# A nanobody against signal recognition particle 19 kDa protein, step by step

The nanobody covers a helical face of signal recognition particle 19 kDa protein from Candidatus Verstraetearchaeota, along with a neighboring strand and part of another helix. Glutamates and lysines share this surface with a tyrosine and several nonpolar side chains.

Target sequence: MSRDRNYLVVWPAYFDSQRTRLEGRKVPKALSVEAPSVELIYEVCKELGLAPILELDKRLPRSHWEKSGRVLIKKVKKKTDLLMEIGKALHDKSLALKLKPGSKSK

Starting nanobody: DVQLQESGGGSVQAGGSLTLSCTASGLISRILDMGWYRQAPGKERELIATILSTGFINYKDSVQGRFIITRDNTGDNTKSTVTLQMNRLKPEDTAVYYCNTSDYRTGEQTWGQGTRVTVSS

The two are predicted to dock like this:
């Protein structure tokens, strides 16, 4: 019996609105946030039920000066669909946090 | 292995406050996060608040600003304790609240026995 377990590696750069696609962004800017933390991505994945594992000390292979961390998730559907779901949830979560701090004018 | 001991909870009127506490013991160096989920009758268990070993805190949107999770960082490194201060409680906060931890390496979760919170109108 073979066990087919696929993991996806998810980097914060994938959802960073400050990066171009060439710089590693994998979703449209409308589904991105400014400089997302790996912790926020972990929590979003946990809320989505993706069974995430957080690896804080990992660096992007080509950006050794950027200790961003990464999240591992189970590949339960196409990578692009998962990234879009994570991006949407991440964007919505970030927007909700900005609205809650008690300032309406900013 | 990690063992969880919960305390707190009970009944209050709407607008009231309650405090939950959860203490982890055993192999606590493997704990990535601690926090609470809750489950109301007929509903799925839902994440309420977590605090990561990094100090990062996440709340469910409906409790943001009302609930405060804190971690006790005292010198007893054989235990890890978190506290959930629940303010301005509403009837929809009525549920069984479960302390939860995640293993740093595997993502495997450990659950407390559950603490009932009842908010009457």
């Amino acid at each position: 019996m073979s066990r087919d377990r696929n993991y996806l590696v998810v980097w914060p750069a994938y959802f960073d609105s400050q990066r171009t696609r060439l710089e590693g962004r994998k979703v449209p800017k409308a589904l991105s946030v400014e400089a997302p933390s790996v912790e926020l991505i972990y929590e979003v994945c946990k809320e989505l039920g993706l069974a995430p594992i957080l690896e804080l000390d990992k660096r992007l292979p080509r950006s050794h000066w950027e200790k961003s961390g990464r999240v591992l998730i189970k590949k339960v559907k196409k990578k692009t669909d998962l990234l879009m779901e994570i991006g949407k949830a991440l964007h919505d979560k970030s927007l909700a946090l900005k609205l809650k701090p008690g300032s309406k004018s900013k | 292995d990690v063992q969880l001991q919960e305390s707190g909870g009970g009944s209050v009127q709407a607008g009231g406050s309650l405090t939950l506490s959860c203490t982890a013991s055993g192999l606590i160096s493997r704990i990535l996060d601690m926090g609470w989920y809750r489950q109301a009758p007929g509903k799925e268990r839902e994440l309420i608040a977590t605090i990561l070993s990094t100090g990062f805190i996440n709340y469910k949107d409906s409790v943001q600003g009302r609930f405060i999770i804190t971690r006790d960082n005292t010198g007893d490194n054989t235990k890890s304790t978190v506290t959930l201060q629940m303010n301005r409680l509403k009837p929809e906060d009525t549920a069984v609240y479960y302390c939860n931890t995640s293993d740093y390496r595997t993502g495997e979760q450990t659950w407390g026995q559950g603490t009932r919170v009842t908010v009457s109108s």

All structures and binding outcomes here are computed rather than measured. Numbering runs sequentially along each chain, without an antibody scheme. Each step makes substitutions in the baseline, the best binder so far, and is compared with it. CDR1, CDR2 and CDR3 are the binder's variable loops.

## 1. T50Y

Binder T50, in CDR2, hydrogen-bonds to target E43. Substituting tyrosine brings a large predicted loss, and the baseline stands. The variant cannot be placed confidently on the target, possibly because the ring needs more room than threonine occupies.

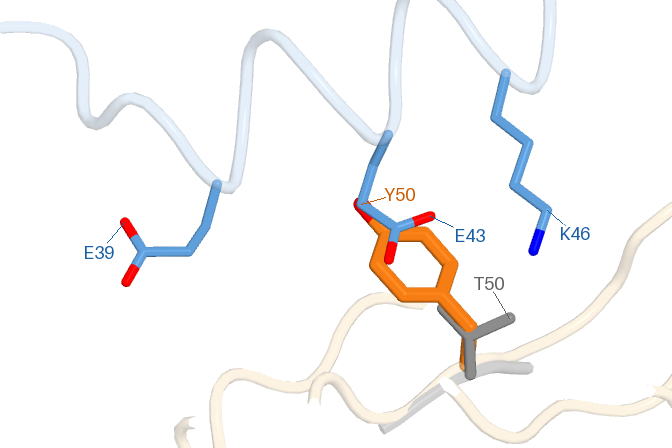
T50Y overlaid on the baseline pose near target E39, E43 and K46, with the old side chain gray, the new one orange and target residues blue. Only one of the repeated predictions is pictured each time, with dashes for its possible hydrogen bonds; the text goes by what most predictions agree on, which may be fewer bonds.

## 2. Q109I

In CDR3, binder Q109 just grazes target K46. With isoleucine, predicted affinity decreases sharply, and no reliable binding arrangement emerges. So faint a contact does not explain the loss.

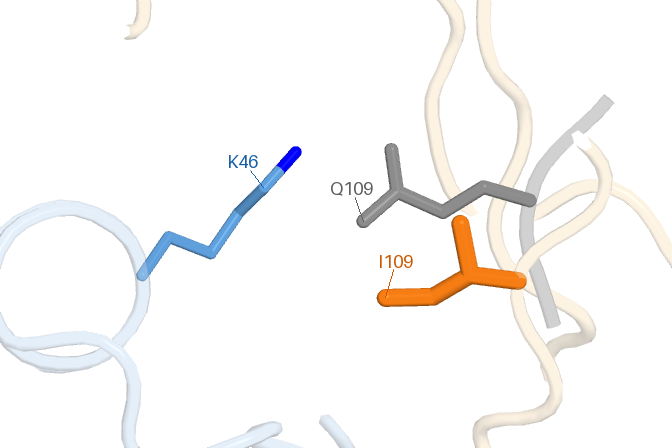
Q109I beside target K46.

## 3. F56I

The ring of binder F56, in CDR2, rests against target E39, L40 and E43. Isoleucine comes out far behind in the prediction, with its placement uncertain. A branched side chain may cover the leucine and the glutamates' carbon stems less well than a flat ring.

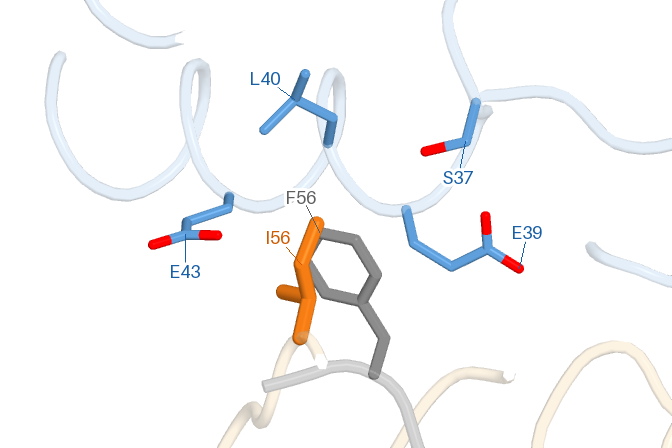
F56I with target S37, E39, L40 and E43.

## 4. T54L

Binder T54, in CDR2, lies against target L56. Leucine leaves predicted affinity about the same and is not kept. The binder adopts a different pose, however, with the leucine meeting target L48 and E85. Similar outcomes can therefore conceal different interfaces.

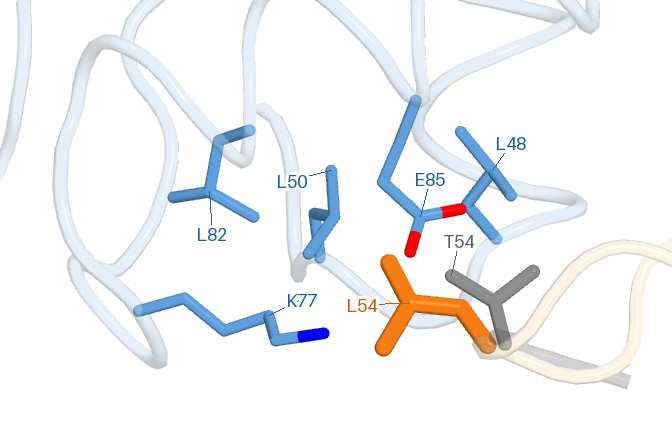
T54L, with the old binder overlaid on the new pose, near target L48, L50, K77, L82 and E85.

## 5. F56S

Serine replaces the binder ring that covers target E39, L40 and E43. The predicted effect is strongly negative, and the pose is unresolved. Small, polar serine probably leaves this patch uncovered.

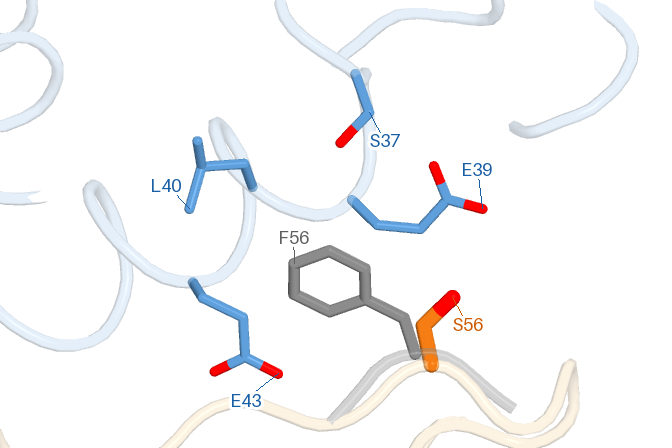
F56S on the baseline pose, with target S37, E39, L40 and E43.

## 6. L52F and S102K

Binder L52, in CDR2, nestles against target E39, Y42 and E43, while binder S102, in CDR3, hydrogen-bonds to target K46. Together, phenylalanine and lysine produce a large predicted loss, with no dependable pose. The ring may crowd its neighbors, or the lysine may repel target K46, but this step cannot separate their effects.

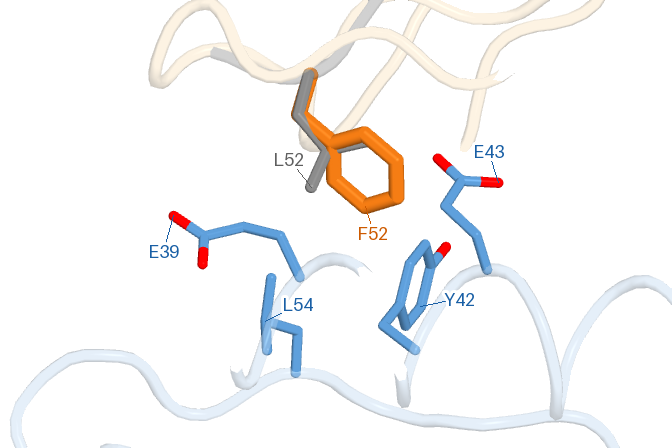
L52F on the baseline pose, with target E39, Y42, E43 and L54.

## 7. S102T

Threonine adds a methyl group to binder S102, retaining the hydroxyl that serine offers target K46. Predicted affinity decreases, and the binder's placement becomes doubtful. Branching may make that hydroxyl harder to orient.

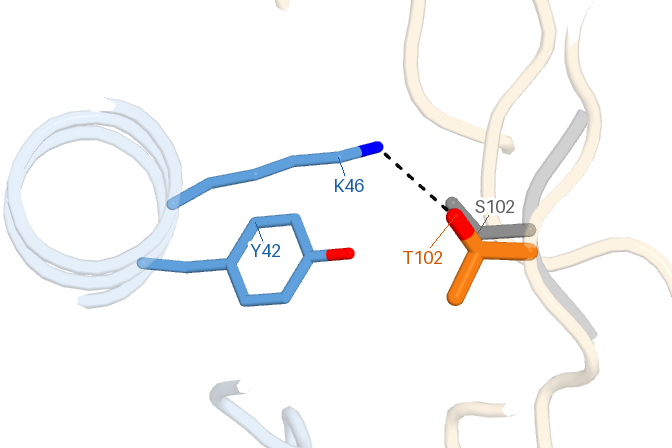
S102T near target Y42 and K46.

## 8. G107R

Binder G107, in CDR3, brushes target I53 on the strand. Arginine falls far behind in the prediction, yielding no trustworthy pose. Its long, charged side chain may be a poor match for this nonpolar spot.

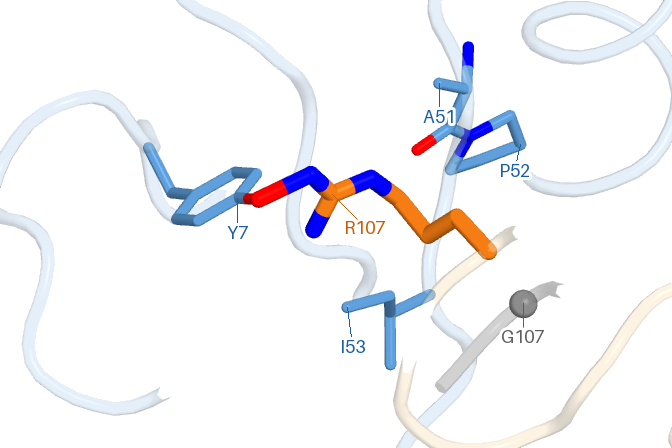
G107R with target Y7, A51, P52 and I53.

## 9. L32F

In CDR1, binder L32 leans on target Y42 and L54. Phenylalanine gives a predicted gain and enters the baseline.

The ring keeps both partners and may cover them more fully, pairing its aromatic surface with the tyrosine's. Next door, binder D33 now presses against target K46 and is no longer close to the like-charged target E43. Reduced repulsion could thus contribute too.

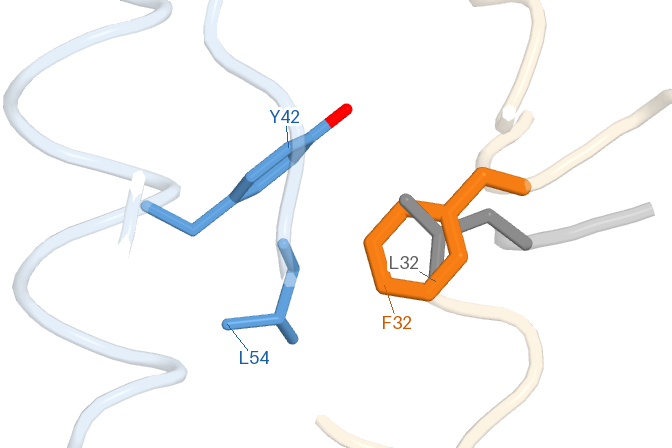
L32F against target Y42 and L54.

## 10. S102I

Isoleucine takes the place of binder S102, a hydrogen-bond partner of target K46. Predicted affinity decreases steeply, and no convincing complex forms in the model. The likely difficulty is that isoleucine branches like threonine and also lacks the hydroxyl.

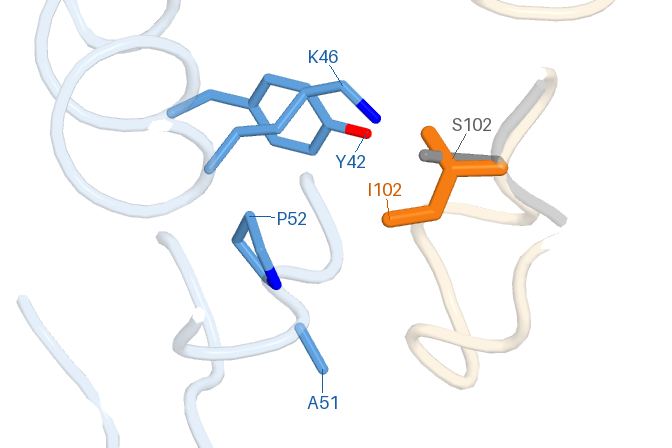
S102I on the baseline pose, near target Y42, K46, A51 and P52.

## 11. F56Y

Tyrosine adds a hydroxyl to binder F56, which covers target E39, L40 and E43. The predicted effect is negative, though less so than with isoleucine or serine. The ring touches the same residues, so the contacts alone do not explain the loss. Partly burying a polar group may carry a cost.

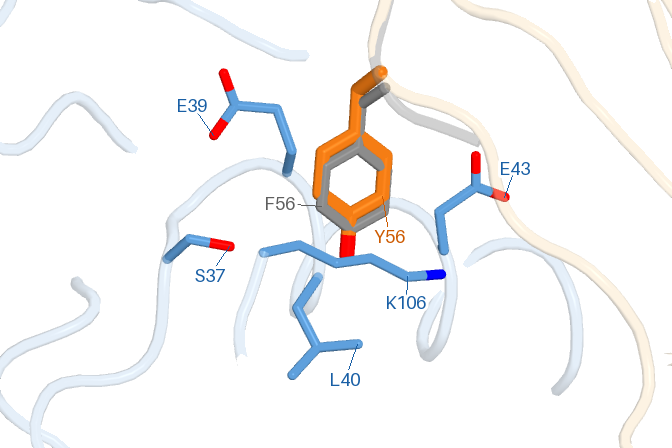
F56Y with target S37, E39, L40, E43 and K106.

## 12. G107A

In the current baseline, binder G107 skims target A51, P52 and I53. Alanine comes out ahead in the prediction and is carried forward with L32F.

It now sits against target A51 and I53. A methyl group plausibly fills a small nonpolar space that cannot take arginine. Alanine is also less flexible than glycine and may steady the loop.

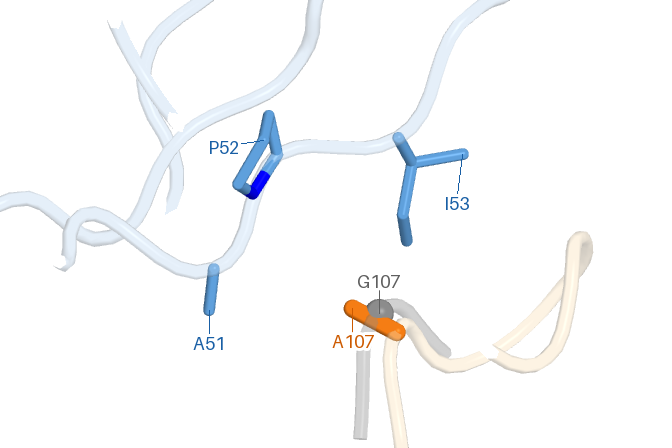
G107A beside target A51, P52 and I53.

## 13. L52T

Binder L52 currently contacts target E39 and Y42. Changing it to threonine causes a large predicted loss and leaves the pose unsettled. The shorter, more polar side chain probably cannot reproduce leucine's fit against the tyrosine.

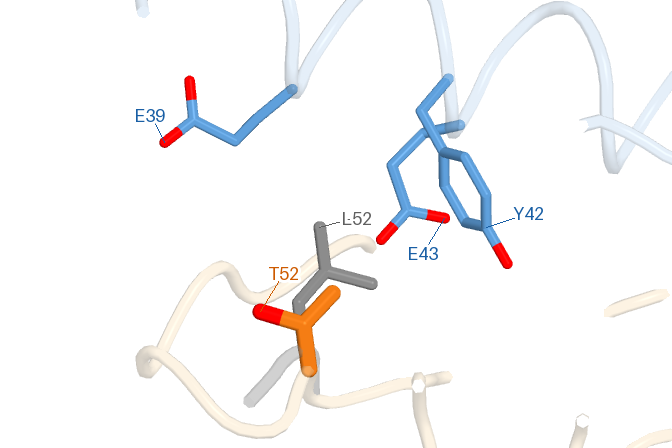
L52T on the baseline pose, with target E39, Y42 and E43.

## 14. T50S and Y104K

Binder T50 hydrogen-bonds to target E43 and now also abuts target K46, while binder Y104, in CDR3, only grazes target I53. With serine and lysine in their places, predicted affinity increases, and both join the baseline.

Serine keeps the hydrogen bond but gives up the packing against target K46, and the new lysine still makes only glancing contact with target I53. Dropping a methyl may ease crowding, and added positive charge may suit the target's glutamates. Neither substitution is tested alone, so neither can take the credit.

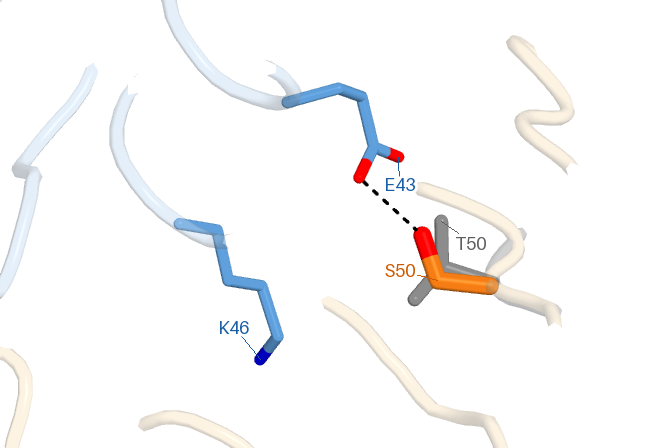
T50S near target E43 and K46.

## 15. L52H

Histidine replaces binder L52 amid target E39, Y42 and E43. The predicted effect is strongly negative, with no clear docking position. As with threonine, a more polar side chain of a different shape seems unsuited to this site.

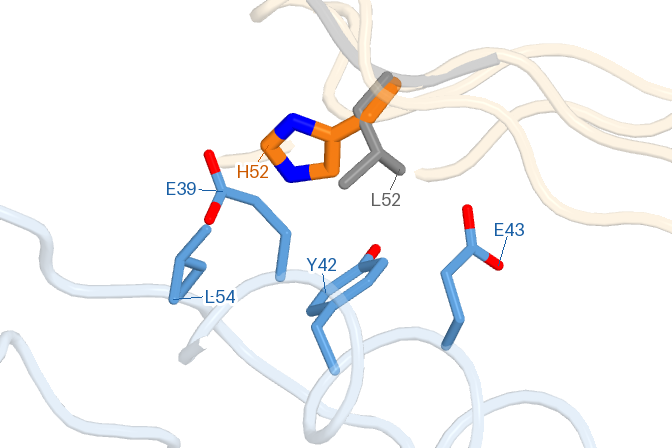
L52H on the baseline pose, with target E39, Y42, E43 and L54.

## 16. F56L

Binder F56, still spanning target E39, L40 and E43, becomes leucine. The variant comes out far behind in the prediction and cannot be positioned reliably. Alongside isoleucine, this suggests that nonpolar character is insufficient without a broad ring.

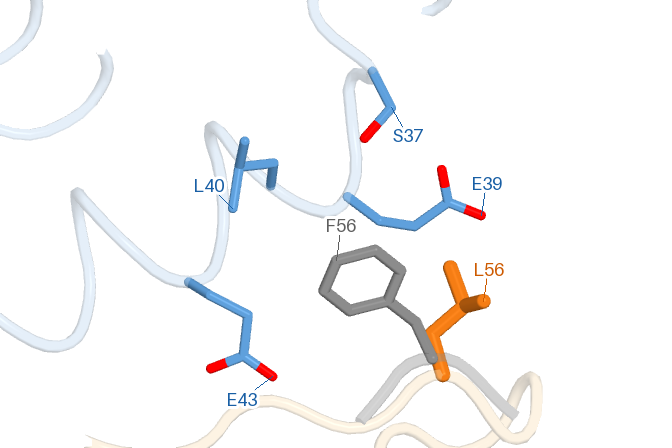
F56L on the baseline pose, with target S37, E39, L40 and E43.

## 17. L52T and N58L

Binder L52 contacts target E39, Y42 and E43. Its CDR2 neighbor N58 rests on target E43 and hydrogen-bonds to target E47 and K93. Substituting threonine and leucine gives a large predicted loss and an uncertain pose. Leucine's side chain cannot make asparagine's hydrogen bonds, but L52T alone already fares badly in step 13, so the cost of N58L is unknown.

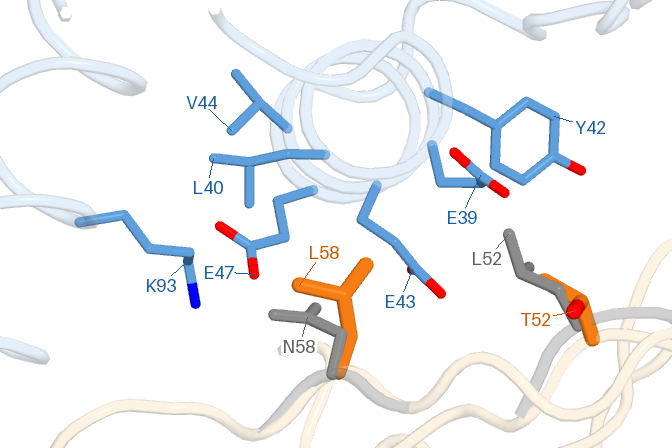
N58L and L52T on the baseline pose, with target E39, Y42, E43, E47 and K93.

## The resulting design

The best design carries L32F, T50S, Y104K and G107A. It comes out far ahead of the start in the prediction, with a confidently modelled interface.

Final nanobody: DVQLQESGGGSVQAGGSLTLSCTASGLISRIFDMGWYRQAPGKERELIASILSTGFINYKDSVQGRFIITRDNTGDNTKSTVTLQMNRLKPEDTAVYYCNTSDKRTAEQTWGQGTRVTVSS

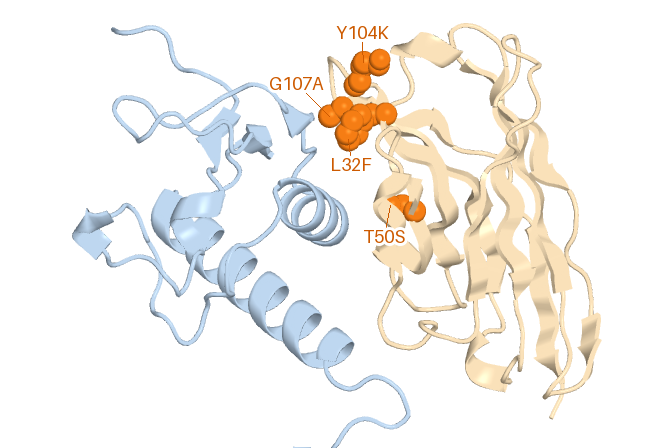
The final complex, with the target pale blue, the binder pale orange and side chains that differ from the start as orange spheres.

## What this target wants

The predictions favor closely fitted nonpolar side chains: binder F56 across target E39, L40 and E43, binder L52 against target E39, Y42 and E43, binder F32 on target Y42 and L54, and the small binder A107 beside target A51 and I53.

They also favor compact polar partners for the target's charges. Target K46 forms a salt bridge with binder D33 and hydrogen bonds with binder N100 and S102, while binder framework residues Y37 and L47 flank it. Binder S50 hydrogen-bonds to target E43, and binder N58 links target E47 and K93, although several of these polar contacts are never tested individually.

On the binder, the predictions argue against replacing F56 or L52, putting a bulky residue at 50 or 107, adding branching at 102, or introducing isoleucine at 109. They favor modest adjustments that preserve the central packing and hydrogen bonds.